Researcher: The most distinctive feature of this site is a tryptophan, set among oily helix residues with charged ones close by. The target is a HepT-like ribonuclease domain-containing protein, and the binder is an 82-residue minibinder.
Target sequence: MRGGDPGLYIELMAKAARDAIIFVEGLSDQDFLIDEKTQHAVSMCLIVIGENAKRLFAVAPDAMRGHDDIPWISMARMRDRIAHGYEDLHMGVIWKTVRDDLPPLVKALETMLLSYPDPESSTHDRA
Starting binder sequence: MIVLEYEERLMRNGLDFINDKISREELEASLERAVEVEREGLRDLARRRRELASDAANFADMLDDLDLIIRAVKRKLAEAAQ

Predicted starting complex, target first:
């Protein structure tokens, strides 16, 4: 089902970003730094975001044209740092990413999705 | 480490080319470097696979020998219990 539809990859990124934001709701930075379960859940969301940024580049890089406001490279890099277990990755960096970077990313991705309506959901467009 | 570094550089240069920030020649140079890094990594991977297989085979032989002796002792104990 991922036959080069840019909207699919962008939607998966947006969902993972929204999930990460929800997972840290109500937490302080100190709460997050001792909450290993939430750390793992958020880390998985960041992996999904970065993986789909790479997939979008691989299958439909032209969709990324004019979207320099989206930090594609930083997201791909974060995925690599998490997935490959580099020892210098601090949970404080993860925390700041989720709190500072994901909310504007969600807005940018949702705006971008307006150019890629899902054919099956076009009859339910409530944007 | 070096594989991830060149992946990032190539993706950055690819996006810069898409956004008309670098020339085709600049992207081609970046690609050539990344391809060479990949080629070198594949050679290293093949070497590592051969080394791991040899280590695993040696350990399997050690376990086979231990199992042989375990079975021999079990048989001897069963004989002594009769």
């Amino acid at each position: 089902m991922r036959g080069g539809d840019p909207g699919l990859y962008i939607e998966l990124m947006a969902k993972a970003a929204r999930d990460a934001i929800i997972f840290v709701e109500g937490l302080s930075d100190q709460d997050f730094l001792i909450d290993e379960k939430t750390q793992h859940a958020v880390s998985m969301c960041l992996i999904v975001i970065g993986e789909n940024a790479k997939r979008l580049f691989a299958v439909a890089p032209d969709a990324m044209r004019g979207h320099d406001d989206i930090p594609w490279i930083s997201m791909a890099r974060m995925r690599d740092r998490i997935a490959h277990g580099y020892e210098d990755l601090h949970m404080g960096v993860i925390w700041k990413t989720v709190r500072d970077d994901l909310p504007p990313l969600v807005k940018a991705l949702e705006t971008m999705l307006l150019s890629y309506p899902d054919p099956e959901s076009s009859t339910h467009d409530r944007a | 480490m070096i594989v991830l570094e060149y992946e990032e550089r190539l993706m950055r240069n690819g996006l810069d080319f898409i956004n008309d920030k670098i020339s085709r020649e600049e992207l081609e140079a970046s690609l050539e470097r990344a391809v060479e890094v990949e080629r070198e990594g594949l050679r290293d991977l093949a070497r590592r696979r051969r080394e791991l297989a040899s280590d695993a085979a040696n350990f399997a032989d050690m376990l086979d020998d231990l199992d042989l002796i375990i079975r021999a002792v079990k048989r001897k104990l069963a004989e002594a219990a009769q």
What does the starting design do around that tryptophan?

Modeller: The tryptophan is the target's Trp72. The binder's Leu15, on helix 1, sits against it and against the target's Phe57, Met64 and Ile73. Along the same helix, Leu4 meets the target's Asp80, His84 and Tyr86, Met11 meets Phe57, Ile73 and Ala76, and Ile18 meets Pro61 and Arg65. Polar contacts surround this oily strip: the binder's Glu7 pairs with the target's Lys54, and its Lys21 with Asp68. Structures and outcomes alike are computed, not measured: the effect of each sequence change is inferred from how a structure prediction model scores the interface. Whether any design really binds is unknown.

Researcher: Begin with I18V, on helix 1. After this change, does the binder attach to the target better than before?

Modeller: No, it is predicted to attach about as well as before, so the starting design remains the incumbent. Val18 keeps what Ile18 has: contact with the target's Pro61 and Arg65, and a hydrogen bond from its own backbone to Arg65. The binder's Asp20 also gains a salt bridge with Arg65. Both side chains are oily and close in size, which probably explains the tie.

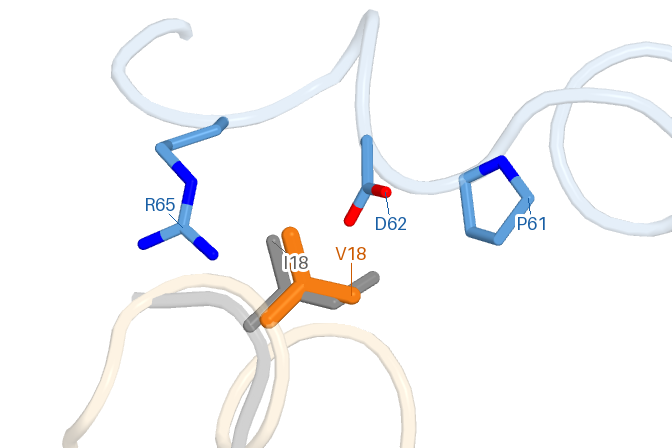
Close-up of I18V, with the old side chain gray, the new one orange and the target's Pro61, Asp62 and Arg65 blue. In every panel, a dashed line is a polar contact in that particular model; the text follows the consensus of the predictions, so the two can differ.

Researcher: The next step is M11I + I18E + N19W, all on helix 1. Is this variant worse at binding than the incumbent?

Modeller: Yes, it is predicted to be far worse, and the incumbent stays. Before the changes, Met11 lies against the target's Phe57, Ile73 and Ala76, Ile18 against Pro61 and Arg65, and Asn19 hydrogen-bonds to Asp68 and to the backbone of Gly66. The model gives no trustworthy placement for the three new side chains. Glutamate brings charge to a spot where an oily side chain rests, which may contribute, but the three changes can't be separated.

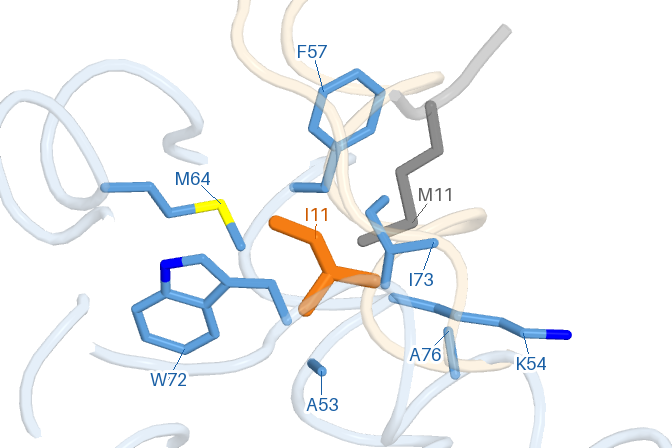
Close-up of M11I, the variant laid onto the earlier design's pose, with the target's Ala53, Lys54, Phe57, Met64, Trp72, Ile73 and Ala76.

Researcher: Now M1K, at the loop that starts the binder. Does it favour or disfavour binding to the target?

Modeller: It is predicted to disfavour binding, so the incumbent is kept. Met1 has only a marginal contact with the target's Tyr86, and Lys1 has no reliable modelled position. So little contact is at stake that the contacts don't explain the loss.

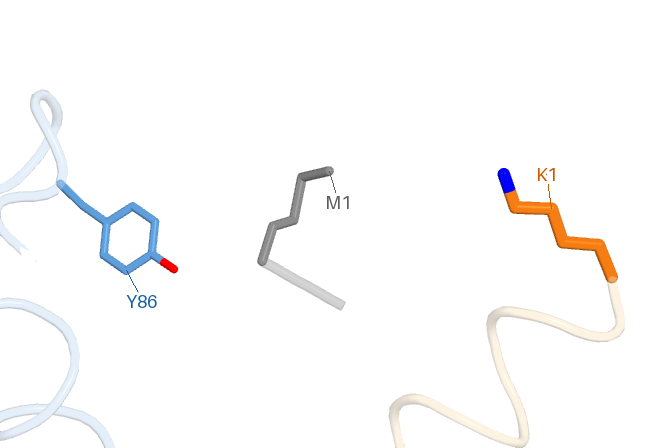
Close-up of M1K, the variant laid onto the earlier design's pose, with the target's Tyr86.

Researcher: Take N19F, near the end of helix 1. Is it a gain-of-affinity substitution?

Modeller: No, predicted affinity falls, and the incumbent stands. Asn19 uses its side chain to hydrogen-bond to the target's Asp68 and to the backbone of Gly66. The position of Phe19 is not modelled with confidence, but a phenylalanine side chain cannot make ordinary hydrogen bonds of that kind, and losing them is a likely reason.

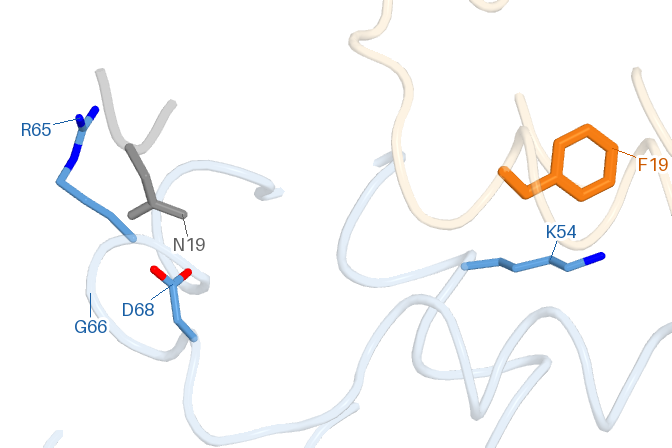
Close-up of N19F, the variant laid onto the earlier design's pose, with the target's Lys54, Arg65, Gly66 and Asp68.

Researcher: L15G changes the residue facing the tryptophan. Does it enhance binding of the binder to the target?

Modeller: No, it is predicted to reduce binding, and the incumbent is unchanged. Leu15 touches the target's Phe57, Met64, Trp72 and Ile73. Glycine has no side chain to put there, which probably accounts for the loss, though the variant's own pose is uncertain.

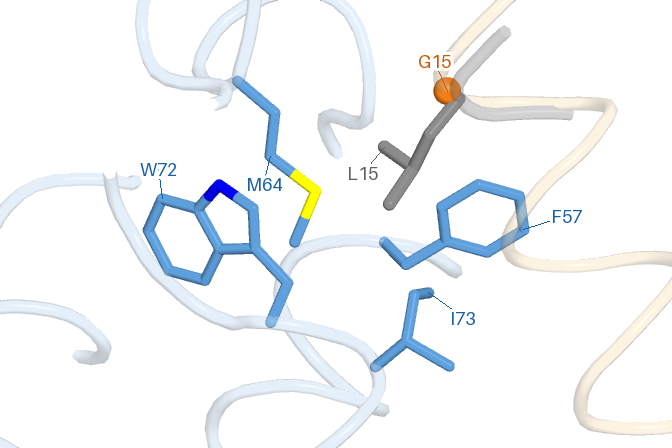
Close-up of L15G, with the target's Phe57, Met64, Trp72 and Ile73.

Researcher: What does E8Q, on helix 1, do to the binding of the binder?

Modeller: It is predicted to leave binding about unchanged, so the incumbent carries on. Glu8 rests on the target's Ile73. Gln8 leaves that residue and turns to the target's Arg77, touching it and hydrogen-bonding to it, while the binder's Met1 gains contact with Tyr86. One contact seems to be traded for another, with no clear net gain.

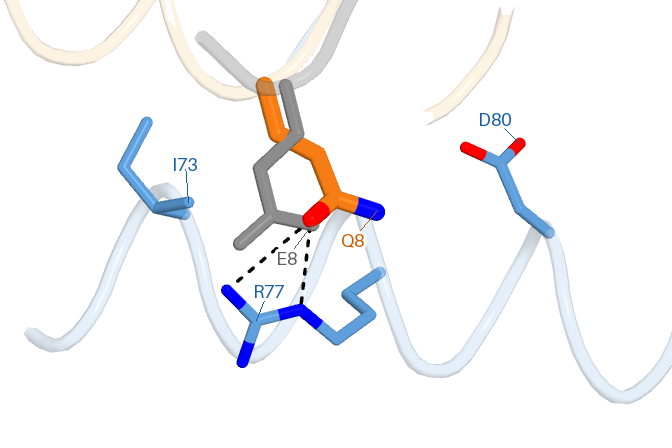
Close-up of E8Q, with the target's Ile73, Arg77 and Asp80.

Researcher: The following step is E7L + L15N + I18V, three changes along helix 1. Does the binder attach better than before?

Modeller: No, the prediction is about level, and the incumbent holds. Glu7 has a salt bridge with the target's Lys54 but lies near the like-charged Asp80; Leu7 has only slight contact with either. Asn15 keeps Ile73 but loses Phe57, Met64 and Trp72. Val18 keeps Pro61 and its backbone hydrogen bond to Arg65. Meanwhile the binder's Met11 reaches Lys54 and Trp72, and its Asp20 pairs with Arg65. These gains may offset the losses. I18V alone is also level, but E7L and L15N remain unseparated.

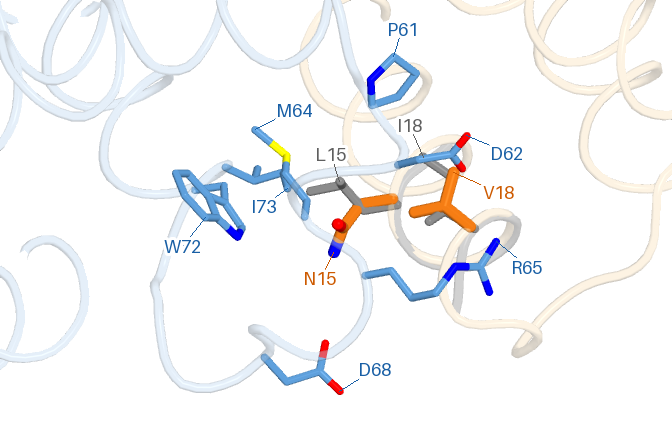
Close-up of L15N and I18V, with the target's Pro61, Asp62, Met64, Arg65, Asp68, Trp72 and Ile73.

Researcher: L15W puts a tryptophan opposite the target's own. Is the variant worse at binding than the incumbent?

Modeller: Yes, it is predicted to be worse, and the incumbent keeps leucine. Leu15 already touches Phe57, Met64, Trp72 and Ile73 on the target. Trp15 is much larger and has no dependable modelled position, so excess bulk is a plausible reason.

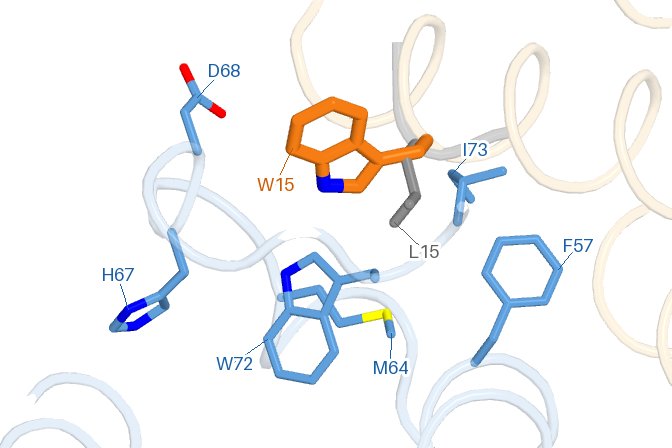
Close-up of L15W, with the target's Phe57, Met64, His67, Asp68, Trp72 and Ile73.

Researcher: Next comes L4M, near the start of helix 1. Does it favour or disfavour binding?

Modeller: It is predicted to do neither, so the incumbent remains. Met4 touches the same target residues as Leu4: Asp80, His84 and Tyr86. Elsewhere, the binder's Met62 reaches His84, and its Asp65 forms salt bridges with Lys54 and Arg79, yet no clear gain follows. Leucine and methionine are both oily and similar in size, which fits the tie.

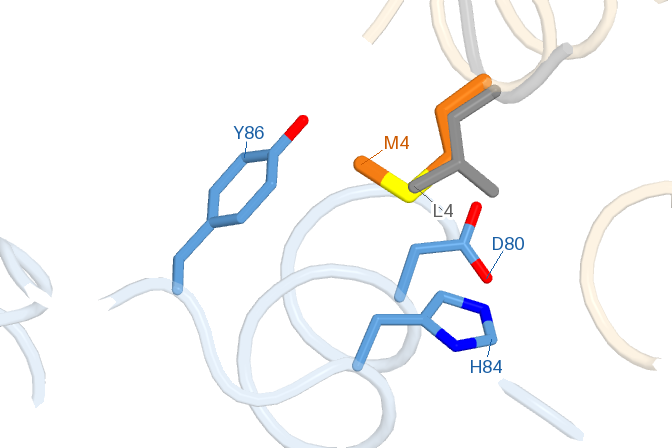
Close-up of L4M, with the target's Asp80, His84 and Tyr86.

Researcher: Back to position 8 with E8H. Is this a gain-of-affinity substitution?

Modeller: No, predicted affinity is about unchanged, and the incumbent stays. Where Glu8 rests on the target's Ile73, His8 touches Arg77 and Asp80 and hydrogen-bonds to Asp80. As with glutamine, a new polar contact replaces an old oily one, which may be why little changes.

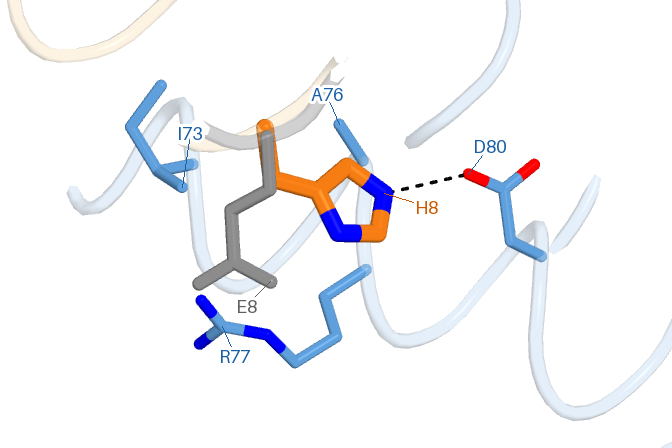
Close-up of E8H, with the target's Ile73, Ala76, Arg77 and Asp80.

Researcher: N58S moves to helix 3. Does it enhance binding of the binder to the target?

Modeller: Yes, it is predicted to enhance binding, and the design with Ser58 becomes the incumbent. Asn58 has no lasting contact with the target, whereas Ser58 hydrogen-bonds to His84. Nearby, the binder's Asp61 gains a hydrogen bond to His84 and a salt bridge with Arg79, and Met1 meets Tyr86; Met11 loses Ala76. The added polar contacts probably underlie the gain.

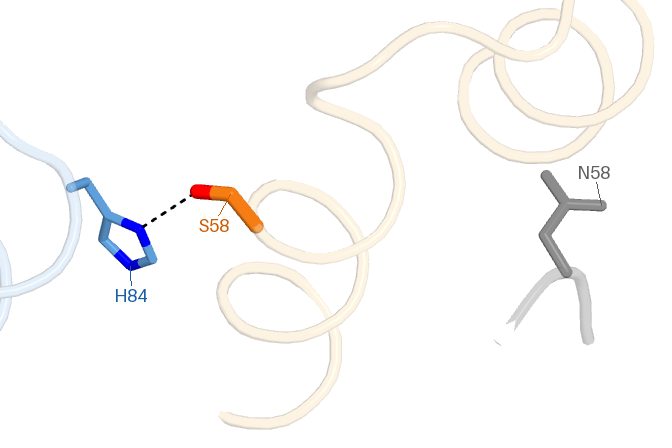
Close-up of N58S, the old binder laid onto the new pose, with the target's His84.

Researcher: From that design, what does A72D, also on helix 3, do to the binding of the binder?

Modeller: It is predicted to impair binding severely, so the incumbent is kept. Ala72 sits against the target's Phe57 and Ala58. Asp72 has no credible modelled placement, and a charged side chain suits such an oily spot poorly, which is the likely reason.

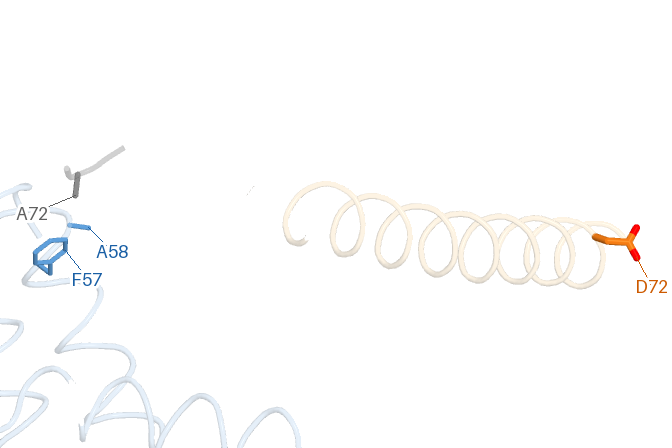
Close-up of A72D, the variant laid onto the earlier design's pose, with the target's Phe57 and Ala58.

Researcher: Now E8H + S58N + L68M, with the last two on helix 3. Does the binder attach better than before?

Modeller: No, it is predicted to attach less well, and the incumbent stands. His8 trades Glu8's contact with Ile73 and salt bridge with Arg77 for a hydrogen bond to Asp80, still touching Arg77. Asn58 loses the hydrogen bond to His84, and the binder's Asp61 loses its contacts with Arg79 and His84. Met68 gives up Leu68's contact with the target's Ala58. Lost polar contacts around His84 may matter, but the blame can't be divided among the three.

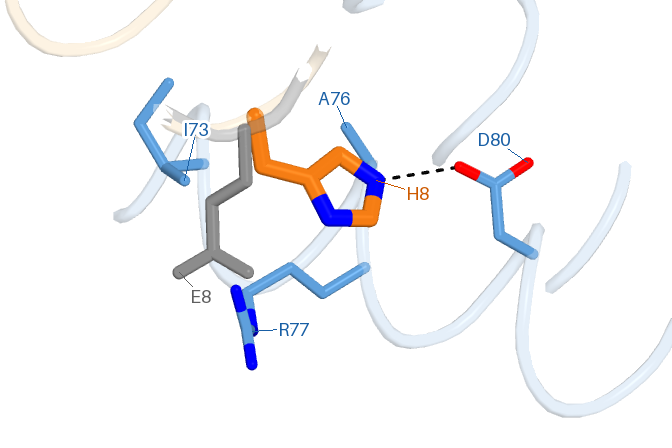
Close-up of E8H, with the target's Ile73, Ala76, Arg77 and Asp80.

Researcher: E7Y is a single change on helix 1. Is the variant worse at binding than the incumbent?

Modeller: No, it is predicted to be far better, and it becomes the incumbent. Glu7 pairs with the target's Lys54 but sits near Asp80, which carries the same charge. Tyr7 touches both residues and hydrogen-bonds to both. A neutral side chain that can serve both neighbours is a likely reason.

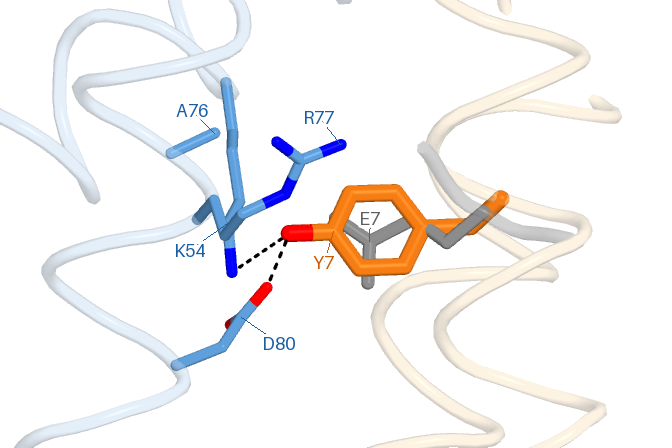
Close-up of E7Y, with the target's Lys54, Ala76, Arg77 and Asp80.

Researcher: The next step takes that tyrosine away again: Y7E + E8H + L68M. Does the combination favour or disfavour binding?

Modeller: It is predicted to disfavour binding strongly, so the incumbent keeps Tyr7. Glu7 regains the salt bridge with Lys54 and the unfavourable nearness to Asp80. His8 touches Arg77 and Asp80 and hydrogen-bonds to Asp80, in place of Glu8's salt bridge with Arg77. Met68 loses Leu68's contacts with Lys54 and Ala58, and the binder's Asp65 loses touch with Lys54, though Leu4 gains His84. Losing Tyr7's shared contacts may contribute, but no single change can be held responsible.

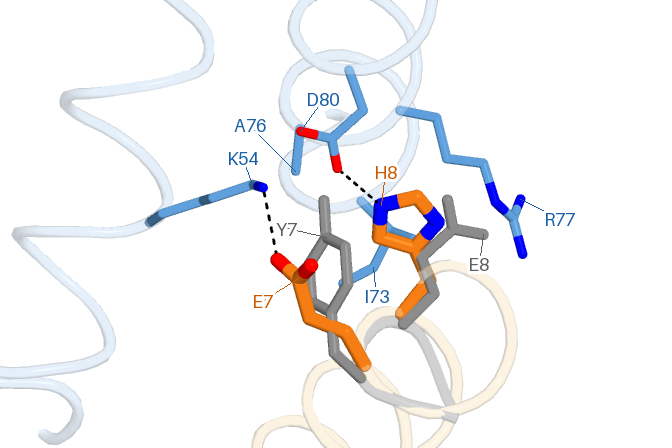
Close-up of Y7E and E8H, with the target's Lys54, Ile73, Ala76, Arg77 and Asp80.

Researcher: Keep the first two changes but leave Leu68 alone and alter helix 2 instead: Y7E + E8H + L42E. Is this a gain-of-affinity combination?

Modeller: Yes, predicted affinity improves, and this design becomes the incumbent, with Glu7, His8 and Glu42. Glu7 and His8 make the same contacts as in the previous step, and Leu4 again gains His84. Neither Leu42 nor Glu42 has a lasting contact with the target. The contacts therefore don't explain the gain, and it belongs to the three changes together.

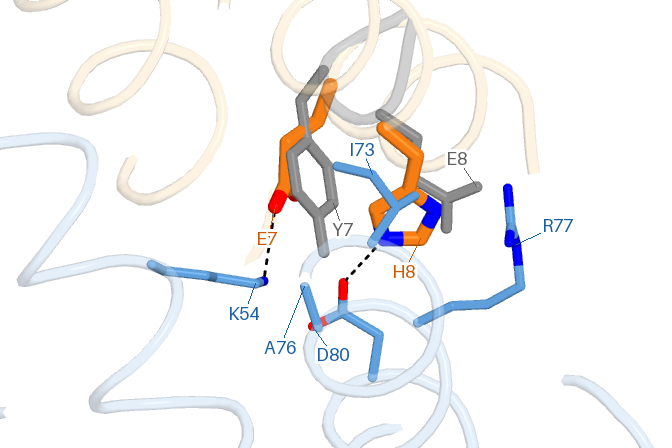
Close-up of Y7E and E8H, with the target's Lys54, Ile73, Ala76, Arg77 and Asp80.

Researcher: From there, E79R reverses a charge on helix 3. Does it enhance binding?

Modeller: No, predicted binding is about unaltered, and the incumbent keeps Glu79. Glu79 lies near the target's Asp62, a like charge, while Arg79 makes no lasting contact. Removing that slight repulsion without gaining a partner probably counts for little.

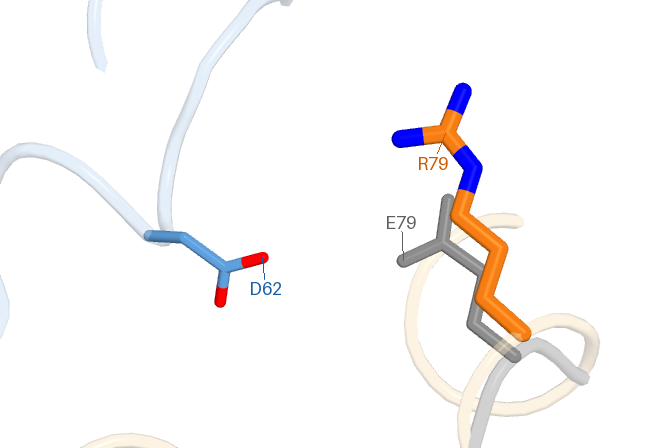
Close-up of E79R, with the target's Asp62.

Researcher: Which design is best overall, then?

Modeller: The one carrying E8H, L42E and N58S relative to the start. It is predicted to be far better than the starting design, with a confidently modelled interface.
Final binder sequence: MIVLEYEHRLMRNGLDFINDKISREELEASLERAVEVEREGERDLARRRRELASDAASFADMLDDLDLIIRAVKRKLAEAAQ

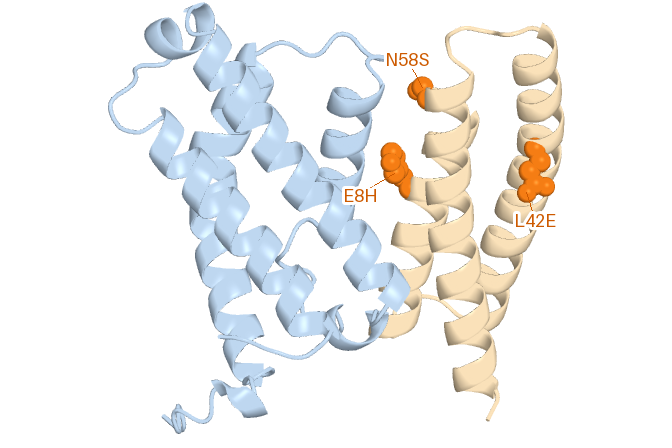
The whole final complex, target pale blue and binder pale orange, with the side chains that differ from the start as orange spheres.

Researcher: What does this target want from a binder?

Modeller: The predictions favor a mid-sized oily side chain at position 15, facing Trp72, Phe57, Met64 and Ile73. Leucine serves; glycine and tryptophan each fare worse alone, and asparagine holds level only alongside other changes. Position 18 accepts isoleucine or valine against Pro61, and position 4 accepts leucine or methionine near His84. Position 72 should stay small and uncharged against Phe57 and Ala58. Leucine is the safer choice at 68, since both combinations containing methionine do worse, though methionine is never tried there alone.

Around that oily strip, polar side chains need matching partners. Asparagine at 19 suits Asp68 and the Gly66 backbone, and phenylalanine does not. Serine at 58 favors contact with His84. Position 8 tolerates glutamate, glutamine or histidine. Position 7 is less settled: tyrosine gives a large predicted gain by itself, yet the best design has glutamate there, paired with Lys54, within a set of changes whose effects can't be separated.

What to avoid is charge pressed into the oily patch, or too much or too little bulk facing Trp72. Some effects, such as the loss from lysine at position 1, remain unexplained by contacts and are best treated as cautions rather than rules.